User: The target is an ESAT-6-like protein from Mycobacteroides.

Target sequence: MTGAFSAQTSEMLGASDLAADAARDLQQELERLTQRWEDIASTWDGRSARAFRPEWDEWTKGAAKVIEALNGTAKLLAQHAYTFVDTDAGSRQNISGA

Starting binder: MSPEEFLKLLKKFRKKLKDVVKELVDMLSGNPEALAIVVELMKETDAVEEKFEPLMGPDFPPLFPPPPPPPPEE

Predicted complex (target, then binder):
Amino acid sequence: MTGAFSAQTSEMLGASDLAADAARDLQQELERLTQRWEDIASTWDGRSARAFRPEWDEWTKGAAKVIEALNGTAKLLAQHAYTFVDTDAGSRQNISGA
Amino acid sequence: MSPEEFLKLLKKFRKKLKDVVKELVDMLSGNPEALAIVVELMKETDAVEEKFEPLMGPDFPPLFPPPPPPPPEE
Repeated sequence: MTGAFSAQTSEMLGASDLAADAARDLQQELERLTQRWEDIASTWDGRSARAFRPEWDEWTKGAAKVIEALNGTAKLLAQHAYTFVDTDAGSRQNISGA
Repeated sequence: MSPEEFLKLLKKFRKKLKDVVKELVDMLSGNPEALAIVVELMKETDAVEEKFEPLMGPDFPPLFPPPPPPPPEE
């Protein structure tokens, strides 16, 4: 019984780590993209930059929301993993010790 | 850097984003309660995918197939 819940807990914590790592990676990528956009906006033909800027602004808002959702997903998966362990055998948190 | 190089970086970011979501769904496919947690992420990913087509370049043509129909928001 504990073995089966431990396997599910490990799976959810693994997914939590994946989501958190992805959020960090994507945030770094978004920051790099934003820096390069600012470089491009200063050197591009003003017509191209002007046409692109509203779409870029909307997209970066969406990207930021996905990154926020990844962080939220990571938290909820970890919380769910802890709750699952607690429900199983009277509040034992085998994985939360990190 | 050129606009095309910049859009290439955007395509890479988009792919990483989609790959992460697919991997999470795959990892949790046997756990409906955990998948429910990922639904919000899938919604946000769909929303950003909708915004991606206008970014595809000066012409903004879709280079990828249209996204599947979104899930009901309500």

Reply: The structures and binding outcomes here are all predictions, with no measured affinities behind them.

User: What does F13->E/I37->V do to the binder?

Reply: It is a predicted loss, so the start remains the running best. F13, in the binder's first helix, lies against target L26, E29, L30, L33, W59 and A63. Glutamate keeps only E29 and puts negative charge beside it and D25, a likely source of repulsion. In the second helix, the shorter V37 no longer reaches target H80, and binder E33 loses its hydrogen bond to that histidine.

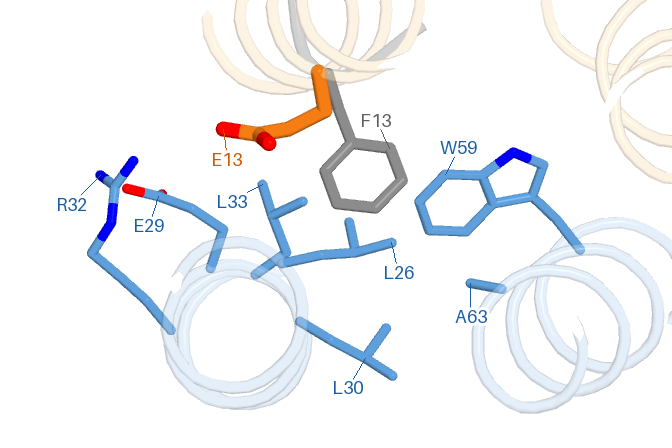
F13->E near target L26, E29, L33 and W59, with the old side chain gray, the new one orange and target residues blue. Throughout, dashed lines are the polar contacts of just the one model drawn; the text follows the consensus of the predictions, so the two can differ.

User: How about S2->I/F6->Y/L28->H?

Reply: This design is predicted to bind far worse. Near the N-terminus, I2 picks up target F52, but Y6 loses the phenylalanine's contacts with target W37 and F52. At the other end of the first helix, L28 rests on target M12, A15 and L77, whereas histidine only grazes M12 and A15. Added polarity at two greasy sites may be the cost.

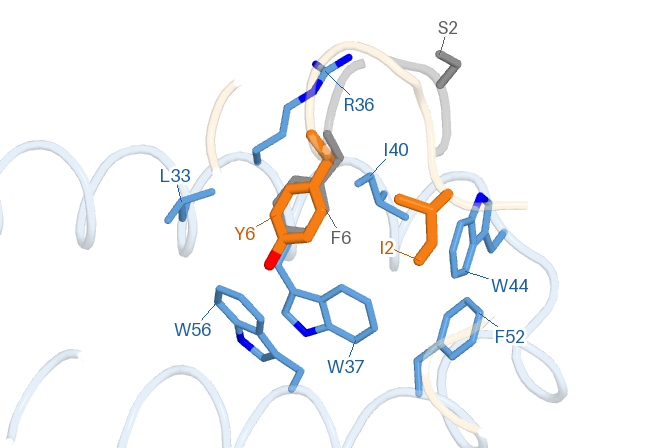
F6->Y and S2->I with target L33, W37, I40, F52 and W56.

User: And V20->F/P54->K/P67->V?

Reply: That gives a predicted gain and becomes the running best. In the first helix, V20 touches only target A22, while phenylalanine spans L18, A22 and L26. Binder L17 now meets target L26 too. Position 54 still just brushes target E55, and 67, in the tail, has no lasting contact. The wider hydrophobic coverage at 20 is the likeliest explanation, though it is not isolated.

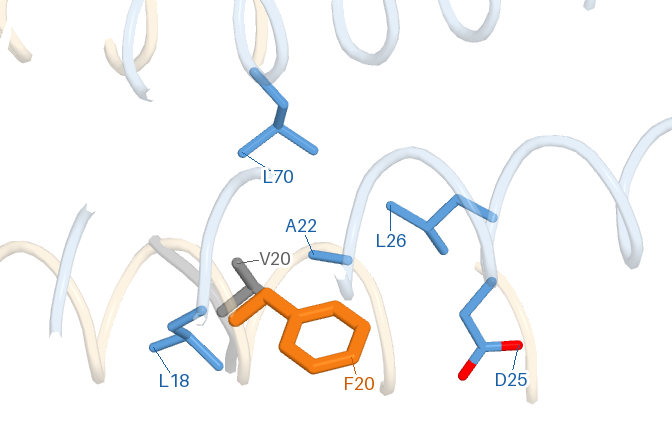
V20->F with target L18, A22 and L26.

User: With those carried forward, what comes of F20->M/F60->Y?

Reply: Predicted binding is about the same, and the running best stays. M20 keeps target A22 and L26 and trades L18 for D25, suggesting that a long nonpolar chain can replace the ring. In the tail, Y60 gives up the contact with target F52 at no evident net cost.

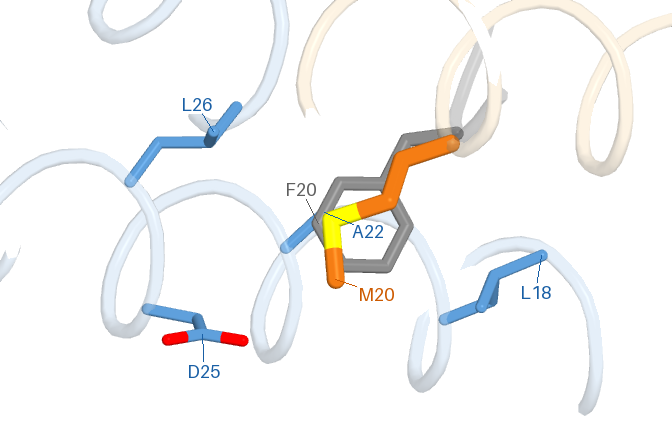
F20->M with target L18, A22, D25 and L26.

User: What happens with L10->N/F13->K/E44->A?

Reply: The result is a far poorer predicted binder, with no reliable placement on the target. In the running best, L10 sits against target L33, W56 and W59, next to the patch under F13, and E44 touches target V66. Making both first-helix residues polar probably removes a hydrophobic anchor, but the new contacts cannot be read.

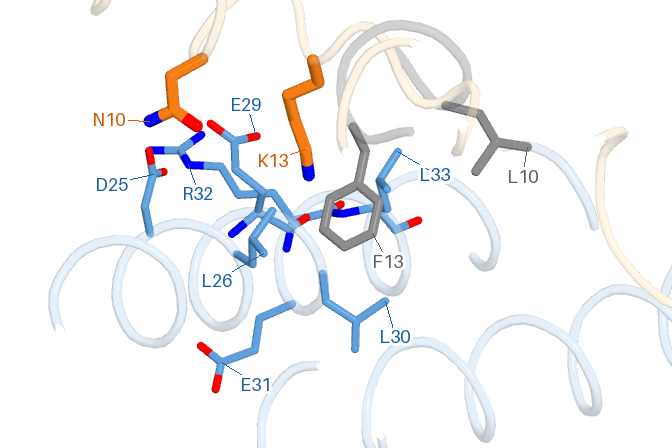
F13->K and L10->N laid onto the earlier design's pose, with target L26, E29, L30 and L33.

User: Where does F13->I/V48->N/K51->Y land?

Reply: It is predicted to bind worse. I13 is still hydrophobic but misses target L26, L30 and A63, so size and shape seem to matter here. In the second helix, N48 loses target A63 and V66, and Y51 stays against target E58 and W59 without lysine's salt bridge to E58. Any of these could contribute.

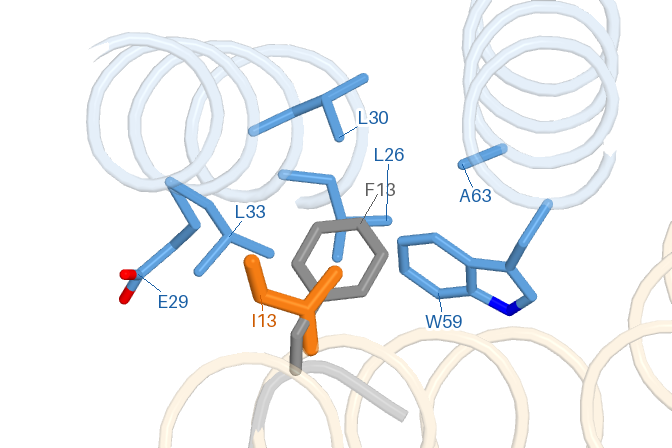
F13->I with target L26, E29, L30, L33, W59 and A63.

User: What about F13->Y/E23->A/L63->K?

Reply: There is little predicted change, so the running best holds. Y13 keeps the phenylalanine's contacts except target A63 and hydrogen-bonds to the backbone of target L26. Keeping the ring seems to preserve the fit. A23 largely withdraws from target L18, and K63, in the tail, loses only a faint contact with target W44.

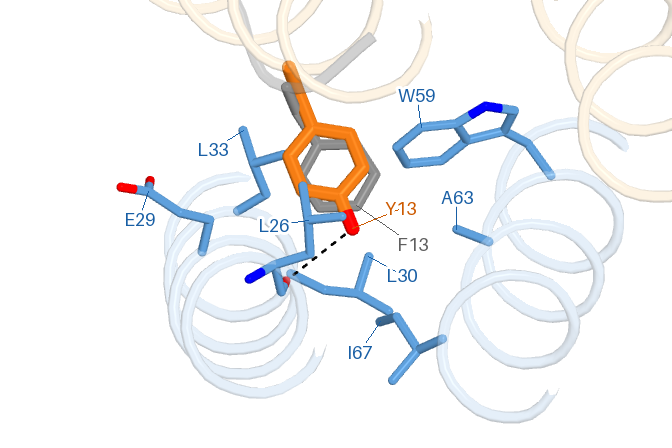
F13->Y with target L26, E29, L30, L33 and W59.

User: Does L17->I/F60->L make a difference?

Reply: Hardly any is predicted, and neither mutation is kept. In the first helix, I17 retains target L26 but loses V66. Position 60 shifts from target F52 to E55. Both sites appear to tolerate a change of hydrophobic shape.

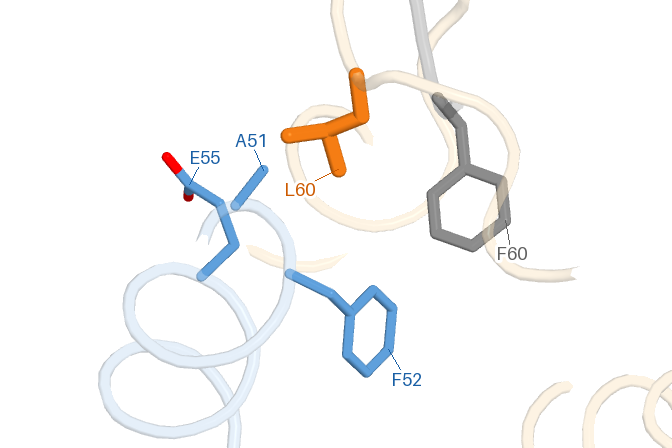
F60->L with target A51, F52 and E55.

User: How does R14->Q/V48->S fare?

Reply: It is a better predicted binder and the new running best. R14, in the first helix, has no stable target contact, while glutamine hydrogen-bonds to target W59. Binder L7 also gains target F52. S48 only skims target W59, G62, A63 and V66, where valine sits snugly, so its contacts don't explain the gain. The new hydrogen bond plausibly helps, though the two mutations are not separated.

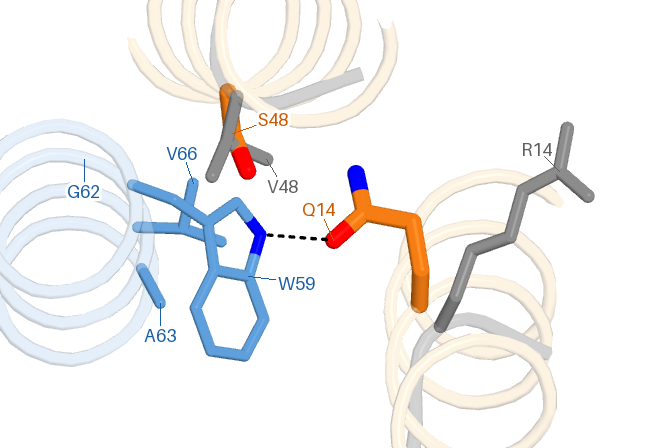
V48->S and R14->Q with target W59, G62, A63 and V66.

User: Building on that, what does L17->Q/E23->R/N31->D give?

Reply: Predicted binding stays level, leaving the running best in place. Q17 touches target L26 and V66 as leucine does, so this site seems to accept some polarity. R23 loosens the contact with target L18. In the loop between the helices, N31 grazes target Q8 and M12, while aspartate hydrogen-bonds to target H80. An extra hydrogen bond need not bring a net benefit.

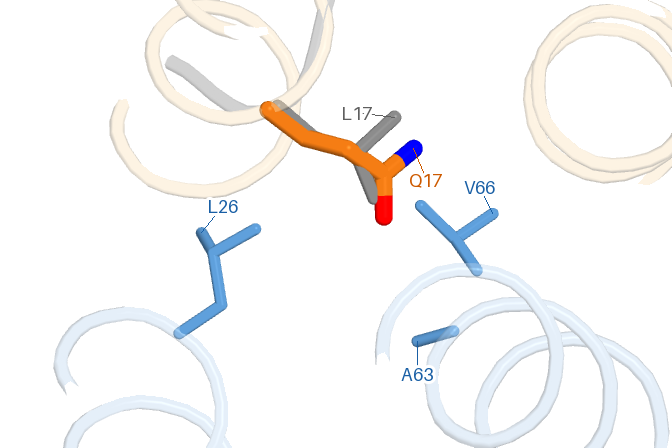
L17->Q with target L26, A63 and V66.

User: And L10->N/F13->K/F64->L?

Reply: This is a large predicted loss, with no dependable model of the complex. F64, in the tail, has no regular target contact to lose. Both designs carrying N10 and K13 behave this way despite different third mutations. That implicates the pair, presumably through lost packing around target L33 and W59, without showing which matters more.

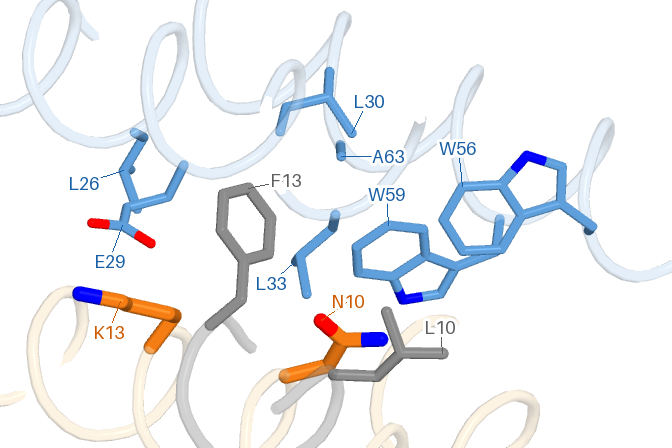
F13->K and L10->N with target L26, L30, L33, W56 and W59.

User: What is the effect of M27->Q/L28->Y?

Reply: The design is predicted to bind much worse. At the end of the first helix, M27 covers target G14, A15 and L18, while the polar glutamine scarcely meets A15 and L18. Y28 keeps target A15 but exchanges L77 for M12, and binder F20 loses target L18. This end of the helix appears to rely on close nonpolar packing.

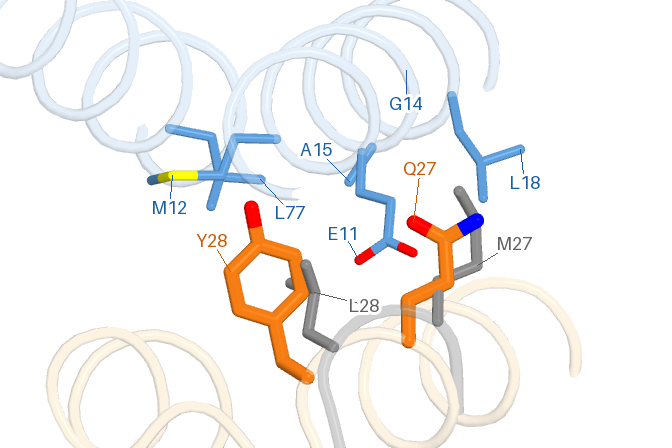
L28->Y and M27->Q with target M12, G14, A15, L18 and L77.

User: What about L10->Y/L55->H/F60->V?

Reply: It is a much poorer predicted binder. Y10 keeps target W59 but loses L33 and W56. L55, in the second helix, nestles against target F52, E55, W56 and W59. Histidine hydrogen-bonds to E55 but leaves the aromatics, probably a poor trade. V60 lets go of target A51, F52 and E55, though the tolerated substitutions at 60 make the leucines likelier causes.

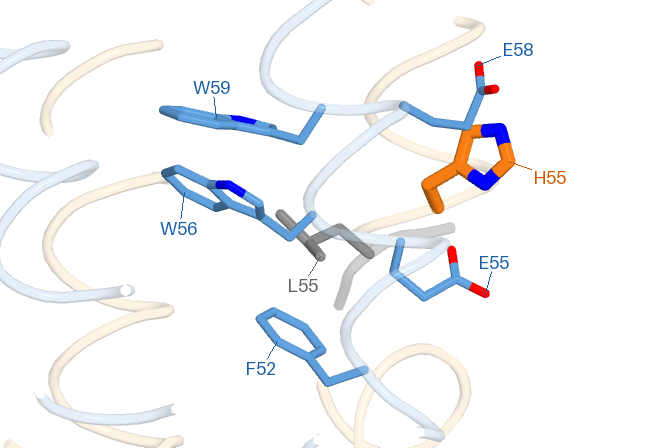
L55->H with target F52, E55, W56 and W59.

User: How does L28->Y/L63->F do?

Reply: The outcome is a predicted loss. Y28 keeps target A15 and L77, adds M12 and hydrogen-bonds to the backbones of target E11 and M12, so these contacts don't explain the result. F63 leaves target W44 and only brushes S48. The decline is smaller than when Y28 accompanies Q27, hinting that M27 matters.

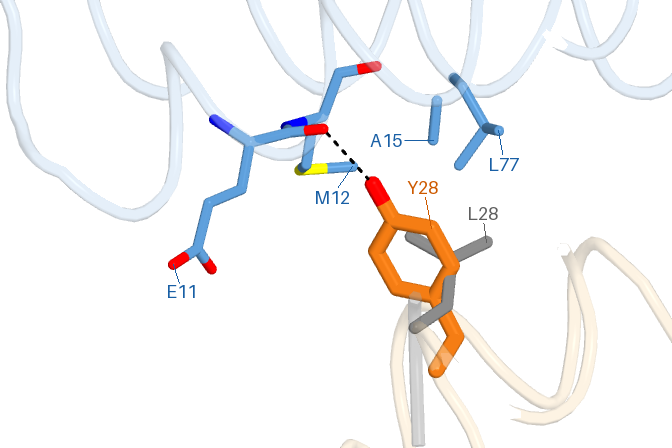
L28->Y with target E11, M12, A15 and L77.

User: And P3->S/L28->F/L63->V?

Reply: It too is predicted to bind worse. F28 adds target E11 and M12 to the leucine's contacts, but S3, early in the first helix, and V63 both retreat from target W44. Binder F6 and L7 lose target F52, and F20 moves from target L26 to A19 and L70. A ring at 28 may nudge the helix out of place, although the other mutations could be responsible.

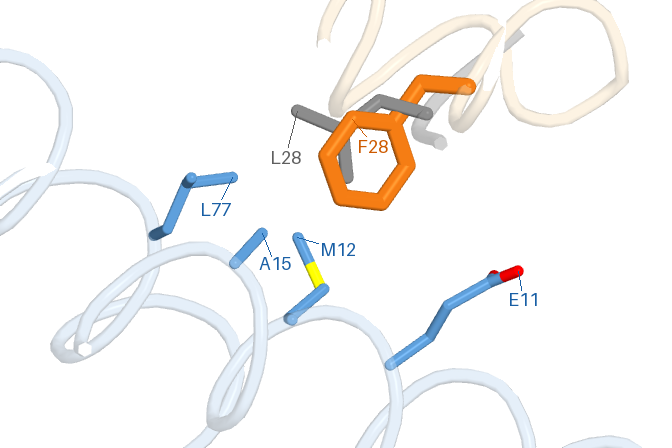
L28->F with target E11, M12, A15 and L77.

User: What does E44->Q/F60->M do?

Reply: Predicted binding is essentially unchanged, and the running best stands. In the second helix, Q44 keeps target K65 and V66 and adds A69, so the negative charge seems dispensable. M60 touches target A51, F52 and E55 just as phenylalanine does.

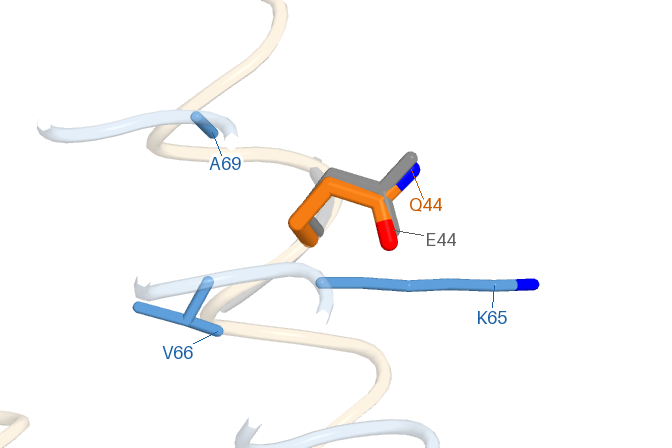
E44->Q with target K65, V66 and A69.

User: Which design is best overall, and what does this target want?

Reply: The best carries R14->Q/V20->F/V48->S/P54->K/P67->V. It is predicted to bind far better than the start, with a confidently modelled interface.

Final binder: MSPEEFLKLLKKFQKKLKDFVKELVDMLSGNPEALAIVVELMKETDASEEKFEKLMGPDFPPLFPPVPPPPPEE

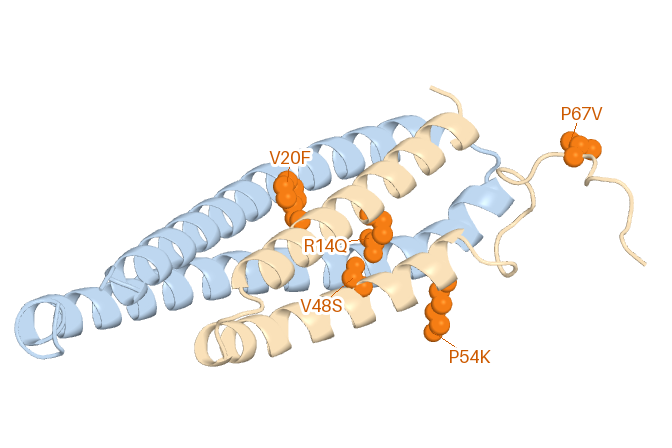
The final complex, with the target pale blue, the binder pale orange and side chains that differ from the start as orange spheres.

The predictions favor a long hydrophobic stripe along the target's helices, though the mutations come in groups and each position's role is inferred. Binder F6, L10 and L55 cover the patch formed by target L33, F52, W56 and W59. Position 13 suits an aromatic ring, phenylalanine or tyrosine. Position 20 suits a large nonpolar side chain, phenylalanine or methionine, that reaches target L26. M27 and L28 cover the area around target A15, with I37 against target L77 and H80.

Among polar contacts, the favored design has Q14 hydrogen-bonded to target W59 and K16 salt-bridged to target D25 and E29. Binder positions 17, 23, 44 and 60 look more forgiving, and 48 accepts a small serine.

The predictions argue against charge at 13, especially with a polar residue at 10, against added polarity at 6, 27 or 55, and against rings at 10 or 28. Above all, they favor keeping the hydrophobic packing intact over trading it for a hydrogen bond.